Q: The target is the Staphylococcus competence protein ComK: MKVFLESRHLSLTLQTKQAKHLLKIRKLVPIFINSDITLFPIKPQRSPIQYYINAIPITGLKSKGTQTIIYFENATYITVNAPYLFIHKKWQESLTLSHHST

The starting binder is a nanobody, numbered sequentially along its chain: QVQLVESGGGLVQAGDSLRLSCAASGRTSSILQMAWFRQAPGKEREFVAAILLVTGRTYYADSVRGRFTISKDNAKNTVNLRMNSLKSEDTAIYYCAASKRVLGFDYEEPALYDYWGQGTQVTVSS

This is the structural model for those sequences.
Amino acid sequence: MKVFLESRHLSLTLQTKQAKHLLKIRKLVPIFINSDITLFPIKPQRSPIQYYINAIPITGLKSKGTQTIIYFENATYITVNAPYLFIHKKWQESLTLSHHST
Amino acid sequence: QVQLVESGGGLVQAGDSLRLSCAASGRTSSILQMAWFRQAPGKEREFVAAILLVTGRTYYADSVRGRFTISKDNAKNTVNLRMNSLKSEDTAIYYCAASKRVLGFDYEEPALYDYWGQGTQVTVSS
Repeated sequence: MKVFLESRHLSLTLQTKQAKHLLKIRKLVPIFINSDITLFPIKPQRSPIQYYINAIPITGLKSKGTQTIIYFENATYITVNAPYLFIHKKWQESLTLSHHST
Repeated sequence: QVQLVESGGGLVQAGDSLRLSCAASGRTSSILQMAWFRQAPGKEREFVAAILLVTGRTYYADSVRGRFTISKDNAKNTVNLRMNSLKSEDTAIYYCAASKRVLGFDYEEPALYDYWGQGTQVTVSS
């Protein structure tokens, strides 16, 4: 992620600070790239890896116990080990950030 | 804190086209989704179409798919409903609605919309 932003001459530190202020959050901050790409981070409880999901193509969410199914425009989906309300919050934060940035 | 004003309603004949507009004012930066609902006499308010303002993604009721088009213009928070091939069953008061939340699959639920306009009458005569 950092290398991709730097190749586009974007300051991750400045963008993160501005997004924290806009969204009134302190951690797991979405990253605006362009009108087609706004990424939110997920850190699964048992994984050392934080990965990112593009919020823009998301069409809907469904709860699956303690997991969430995320549906995309191309009729594909993924299941993530995170609660529905957390994922919905990140989706909404990402769209708010994208709206402000475009 | 948001006001929605519909315009463009009227009396038309079956087969005609009509274009409704909804202008939002006030704290419009908080709005993420807008929609059209309609209510015929003696019936419950029903979903017509919605648009997610950030992405432009649109949603339609089956009864209007292929005939109606929801769109936003270049000014954010203003939406239009182009209604083609109008039928008598399209006669209703059309309401603009707006939500501060992304609604996902729940876009047809009126209770999830935070702001409503006063409505504009569309009458389709045969």

A: Structures and binding outcomes here are computational predictions, with no experimental measurements behind them.

Q: Would the L32M/V102P/L103F/P110V variant be a stronger or a weaker candidate than the start?

A: Weaker, the prediction suggests. In CDR1, M32 trades leucine's contact with target Q92 for target L95. In CDR3, P102 keeps valine's backbone hydrogen bond to target H88 but loses the one to Q92. F103 only grazes target W91, and position 110 stays out of contact. No single substitution can be blamed, and the start remains the incumbent.

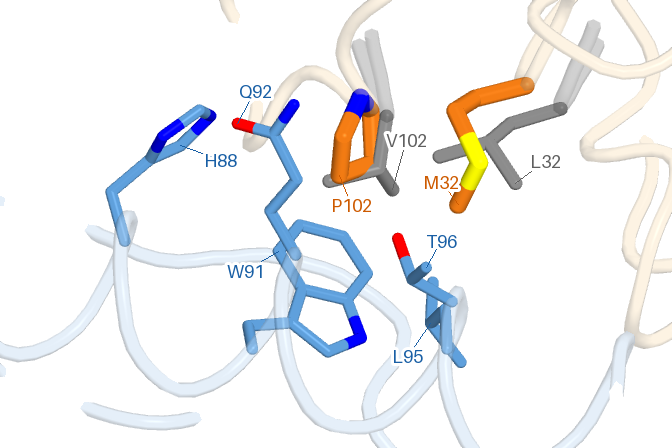
V102P and L32M near target H88, W91, Q92 and L95, with old side chains gray, new ones orange and target residues blue. In every panel, a dashed line is a polar contact in that particular model; some don't hold up in repeat predictions, and the text doesn't count them.

Q: V102P alone: keep or toss, binding-wise?

A: Keep; predicted binding improves. Proline preserves the packing against target W91, Q92 and L95 and the backbone bond to H88. Its bond to target Q92 goes, but the binder's K100 backbone supplies one, while binder L32 gains target L95 and binder R101 gains H88. The ring may stiffen CDR3 in a shape that suits this helix. This becomes the incumbent, and the earlier loss probably arose from the accompanying substitutions.

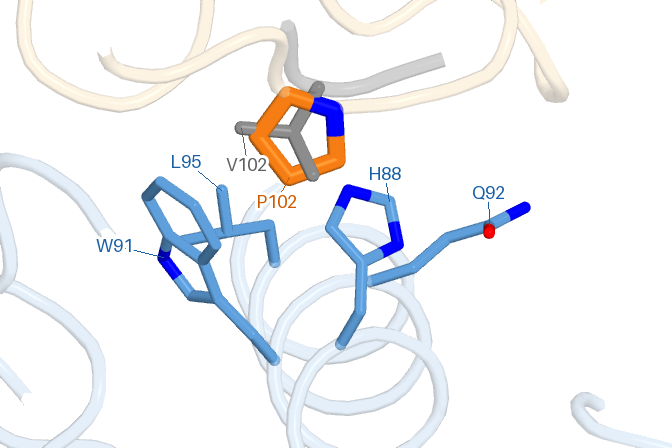
V102P beside target H88, W91, Q92 and L95.

Q: Would L32M/R101K/L103F/A111L outcompete the incumbent for the target?

A: No, it is predicted to lose by a wide margin. M32 and K101 both give up target Q92, keeping L95 and H88 respectively. F103 merely brushes the helix, and position 111 makes no lasting contact. L32M and L103F appear in both losing variants, which casts suspicion on them without separating their effects.

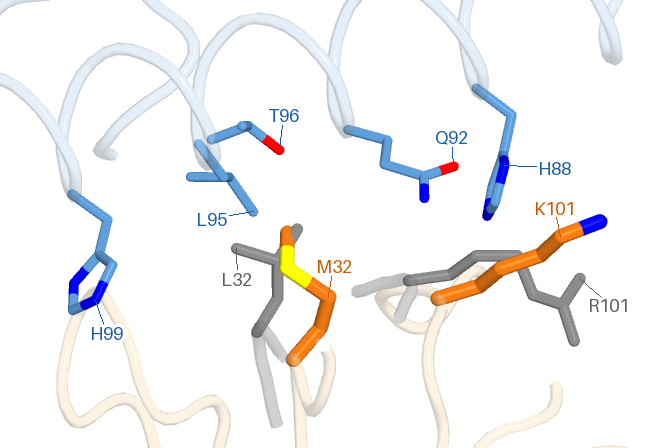
L32M and R101K near target H88, Q92 and L95.

Q: What consequence does I31L/R57H/R101T/E109K have for binding?

A: Modelled binding becomes stronger. In CDR2, R57 had a salt bridge to target E73 and a hydrogen bond to the I58 backbone. The shorter H57 gives these up but hydrogen-bonds to E73 and still rests against T59 and E73. Binder Y59 gains a bond to the target T59 backbone. T101 keeps target Q92 and drops H88, while L31 and K109 have no stable contacts. Replacing long, flexible arginines may lower the cost of ordering the interface, but the credit is shared, and all four enter the incumbent.

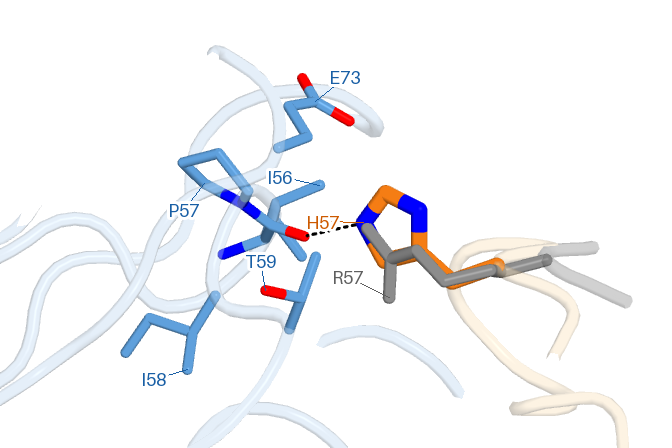
R57H beside target I58, T59 and E73.

Q: Is T55I a stronger or a weaker candidate?

A: Weaker, it seems from the model. This CDR2 threonine lies against target I56, and isoleucine extends the contact to P57 and E73. However, binder H57 loses target E73 and binder L52 loses target L95. The larger, nonpolar side chain may nudge its neighbours out of place, so T55 stays.

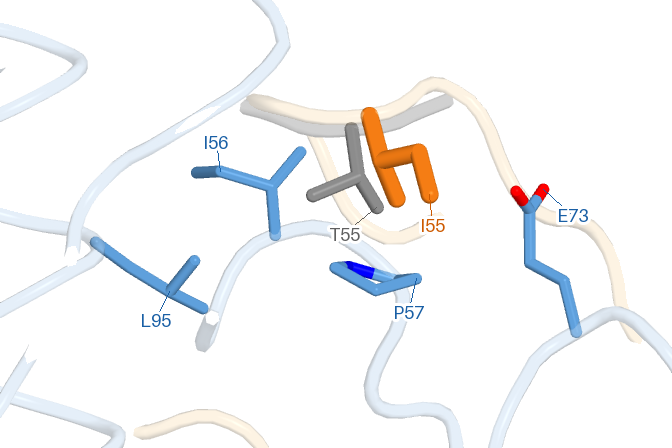
T55I among target I56, P57 and E73.

Q: Keep or toss Q33E/H57N/T101K/K109R?

A: Toss; predicted binding worsens sharply. N57 only skims target I58, T59 and E73, losing histidine's packing and hydrogen bond. K101 adds target H88 to its Q92 contact, and positions 33 and 109 stay unengaged. Losing the ring at 57 is the most visible explanation, though it is not isolated.

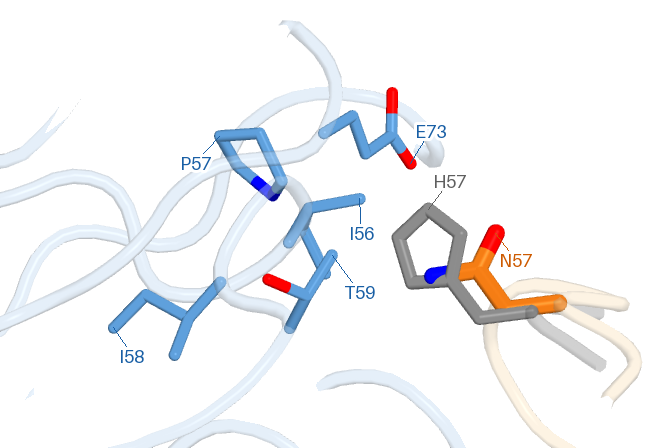
H57N near target I58, T59 and E73.

Q: Would L52F/Y59F/K100E/T101S outcompete the incumbent?

A: No, the prediction puts it far behind. F52 still meets target L95, E100 keeps the backbone bond to target Q92, and S101 hydrogen-bonds to Q92 where threonine packed. F59, lacking tyrosine's hydroxyl, loses the bond to the target T59 backbone, and binder H57 also slips off T59. A looser hold on that strand could contribute, as could the extra bulk at 52.

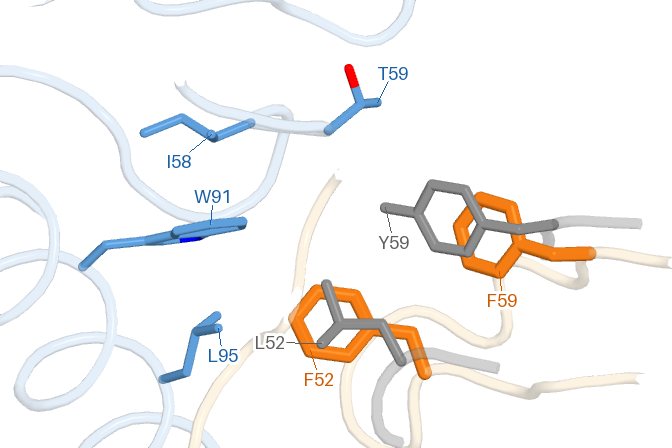
L52F and Y59F near target T59, W91 and L95.

Q: What does T55R/Y59H/G104W/F105Q do to binding?

A: It becomes much weaker in the model. R55 adds salt bridges to target D36 and E73. In CDR3, W104 lies against target G60, L61, Y84 and W91 and hydrogen-bonds to Y84, where glycine made only glancing contacts. But Q105 abandons phenylalanine's patch of target G60, L61, K62 and Y71, and H59 loses the bond to target T59. The new contacts apparently cannot make up for those surrendered.

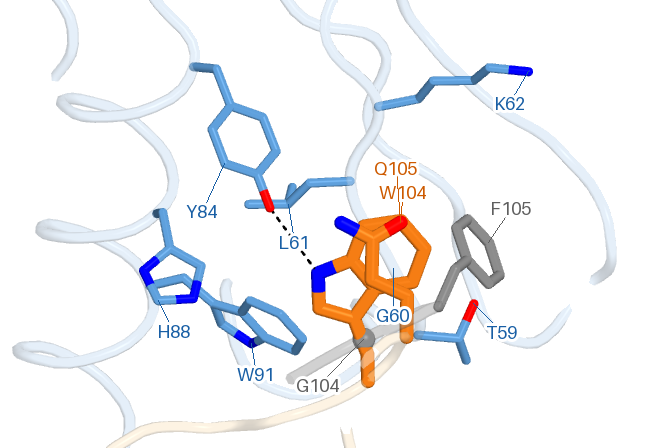
G104W and F105Q near target G60, L61, K62, Y84 and W91.

Q: Would S29T make a stronger or a weaker candidate?

A: Neither; it is predicted to be about equivalent. Either side chain at this CDR1 position just brushes target H99, so an added methyl has little to act on. Binder H57 loses target E73, which suggests that contact is not decisive alone. The incumbent stands.

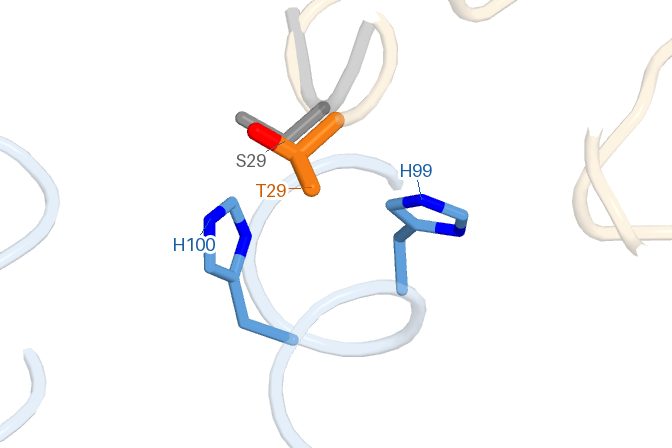
S29T near target H99 and H100.

Q: K100D: keep or toss?

A: Either, as computed binding is essentially unaffected. This CDR3 residue bonds to target Q92 through its backbone, which aspartate does just as lysine did. That probably explains why reversing the charge is tolerated. K100 stays.

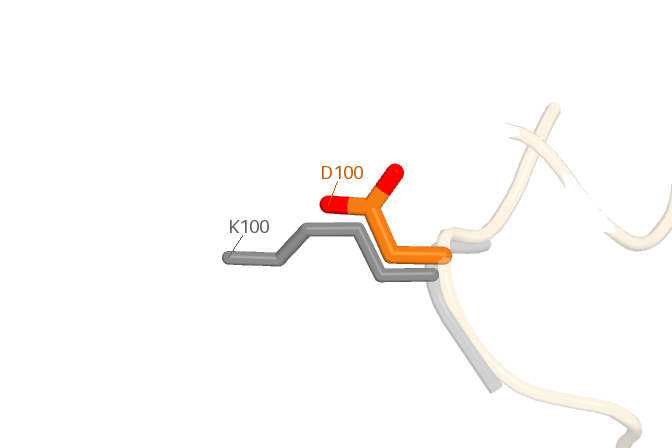
K100D, with no target residue close enough to be drawn.

Q: Would T101E outcompete the incumbent?

A: Plausibly not; the predictions look evenly matched. Glutamate keeps threonine's contact with target Q92 and also reaches H88, with no evident benefit. The position seems to accept a longer, charged side chain, but T101 is retained.

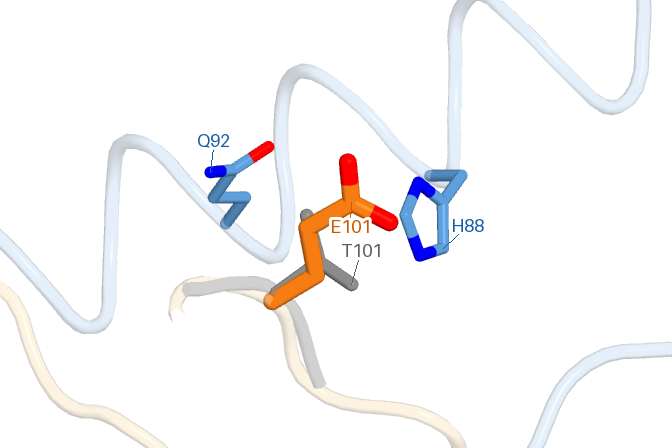
T101E beside target H88 and Q92.

Q: What is the consequence of S29T/L32M/Y59V/F105Y?

A: Predicted binding weakens. T29 still grazes target H99, and M32 keeps target L95 but exchanges Q92 for T96. V59 cannot bond to target T59 as tyrosine did, Y105 loses target L61 from its patch, and binder H57 lets go of E73. S29T was neutral alone, so the other three are likelier causes.

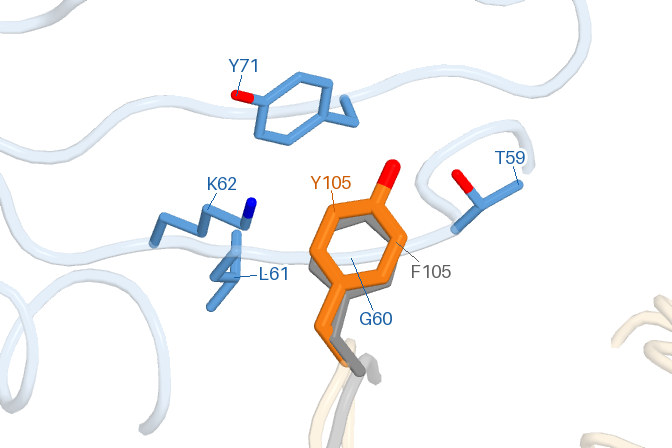
F105Y beside target G60, L61, K62 and Y71.

Q: Is L32M/H57R/G104P/K109E a stronger or a weaker candidate?

A: Far weaker, by prediction. No reliable bound arrangement emerges, so there are no new contacts to compare. R57 and E109 were both in the start, and M32 has appeared in variants that still docked. That points tentatively to G104P: the glycine sits close to target T59, G60 and W91, and proline may forbid the backbone shape needed there.

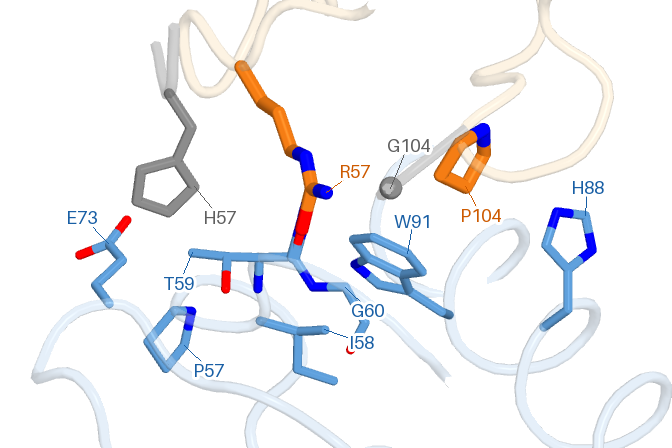
H57R and G104P near target T59, G60, E73 and W91.

Q: Keep or toss Q33E/S99A/T101K/E108P?

A: Either; modelled binding hardly changes, so the incumbent stays. Positions 33, 99 and 108 have no lasting target contact before or after, and K101 adds target H88 to Q92. Q33E and T101K were also in the step containing H57N, so their tolerance here strengthens the case against that asparagine, although K109R is not excluded.

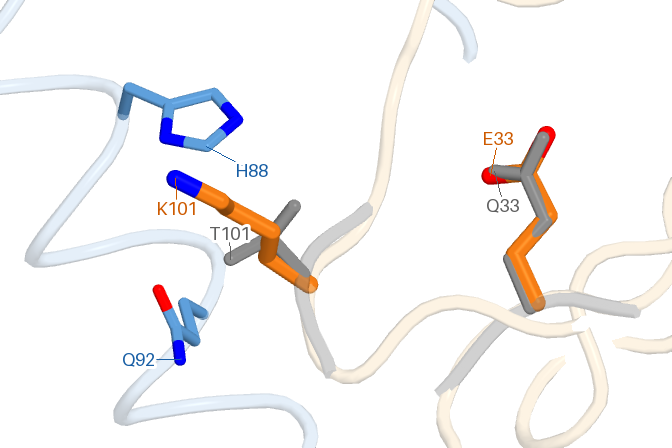
T101K and Q33E, with target H88 and Q92.

Q: Would L32Y/L52F/T101F/F105L outcompete the incumbent?

A: No, it is expected to lose heavily, and the model cannot place it on the target with confidence. Aromatic rings replace three smaller residues that met target Q92 or L95, while the ring covering target G60, L61, K62 and Y71 is removed. Crowding at the helix and poorer coverage of the strands are both plausible, but no contacts are available to decide.

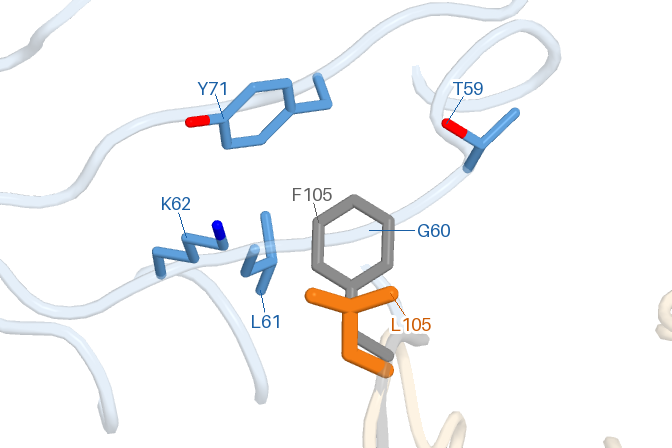
F105L, with the variant laid onto the earlier design's pose, near target G60, L61, K62 and Y71.

Q: What consequence does L52Q/Y59I/T101K/P102H have for binding?

A: Computed binding becomes weaker. Polar Q52 scarcely reaches target L95, where leucine packed, and I59 loses the bond to target T59. K101 only brushes target Q92. H102 keeps target W91 and L95, but its backbone bond moves from H88 to Q92, and binder K100 loses its own. Both the helix and strand contacts seem to suffer, and the incumbent holds.

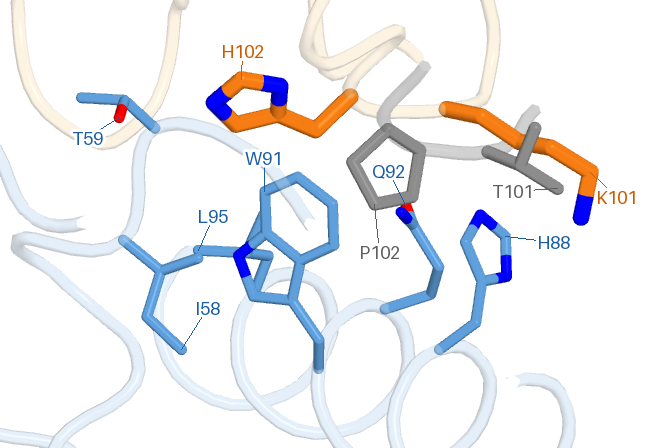
P102H and T101K near target H88, W91, Q92 and L95.

Q: Which design is best overall?

A: The one carrying I31L/R57H/R101T/V102P/E109K, predicted to bind far better than the start, with a confidently modelled interface: QVQLVESGGGLVQAGDSLRLSCAASGRTSSLLQMAWFRQAPGKEREFVAAILLVTGHTYYADSVRGRFTISKDNAKNTVNLRMNSLKSEDTAIYYCAASKTPLGFDYEKPALYDYWGQGTQVTVSS

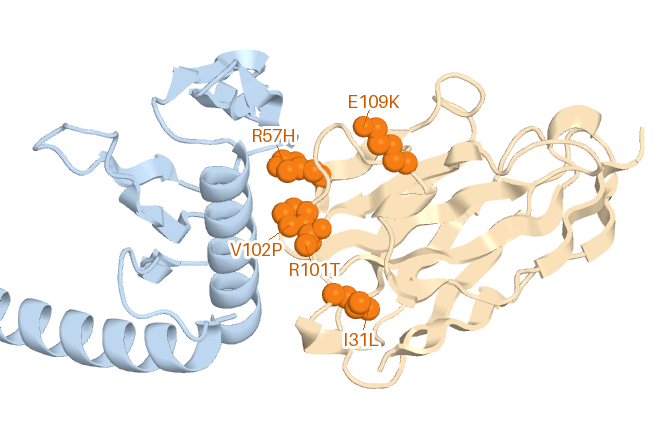
The final complex, target pale blue and binder pale orange, with side chains that differ from the start as orange spheres.

Q: What does this target want from a binder?

A: On the target helix running through H88, W91, Q92, L95 and H99, the predictions favor compact nonpolar side chains: the binder's L32, L52, V54 and especially P102, the only gain isolated by a single substitution. Backbone hydrogen bonds from binder positions 100 and 102 hold the same helix, while the side chains at 100 and 101 tolerate either charge.

On the neighbouring strands and loops, they favor binder F105 over target G60, L61, K62 and Y71, the binder Y59 hydroxyl at the target T59 backbone, and binder H57 beside target T59 and E73, with small residues at binder positions 55 and 104.

They disfavor isoleucine at 55 and, on the less certain evidence of combined substitutions, methionine at 32, asparagine at 57, bulky or polar replacements at 52, and giving up Y59, G104 or F105. Extra contacts and salt bridges bring no predicted gain when the existing anchors are lost.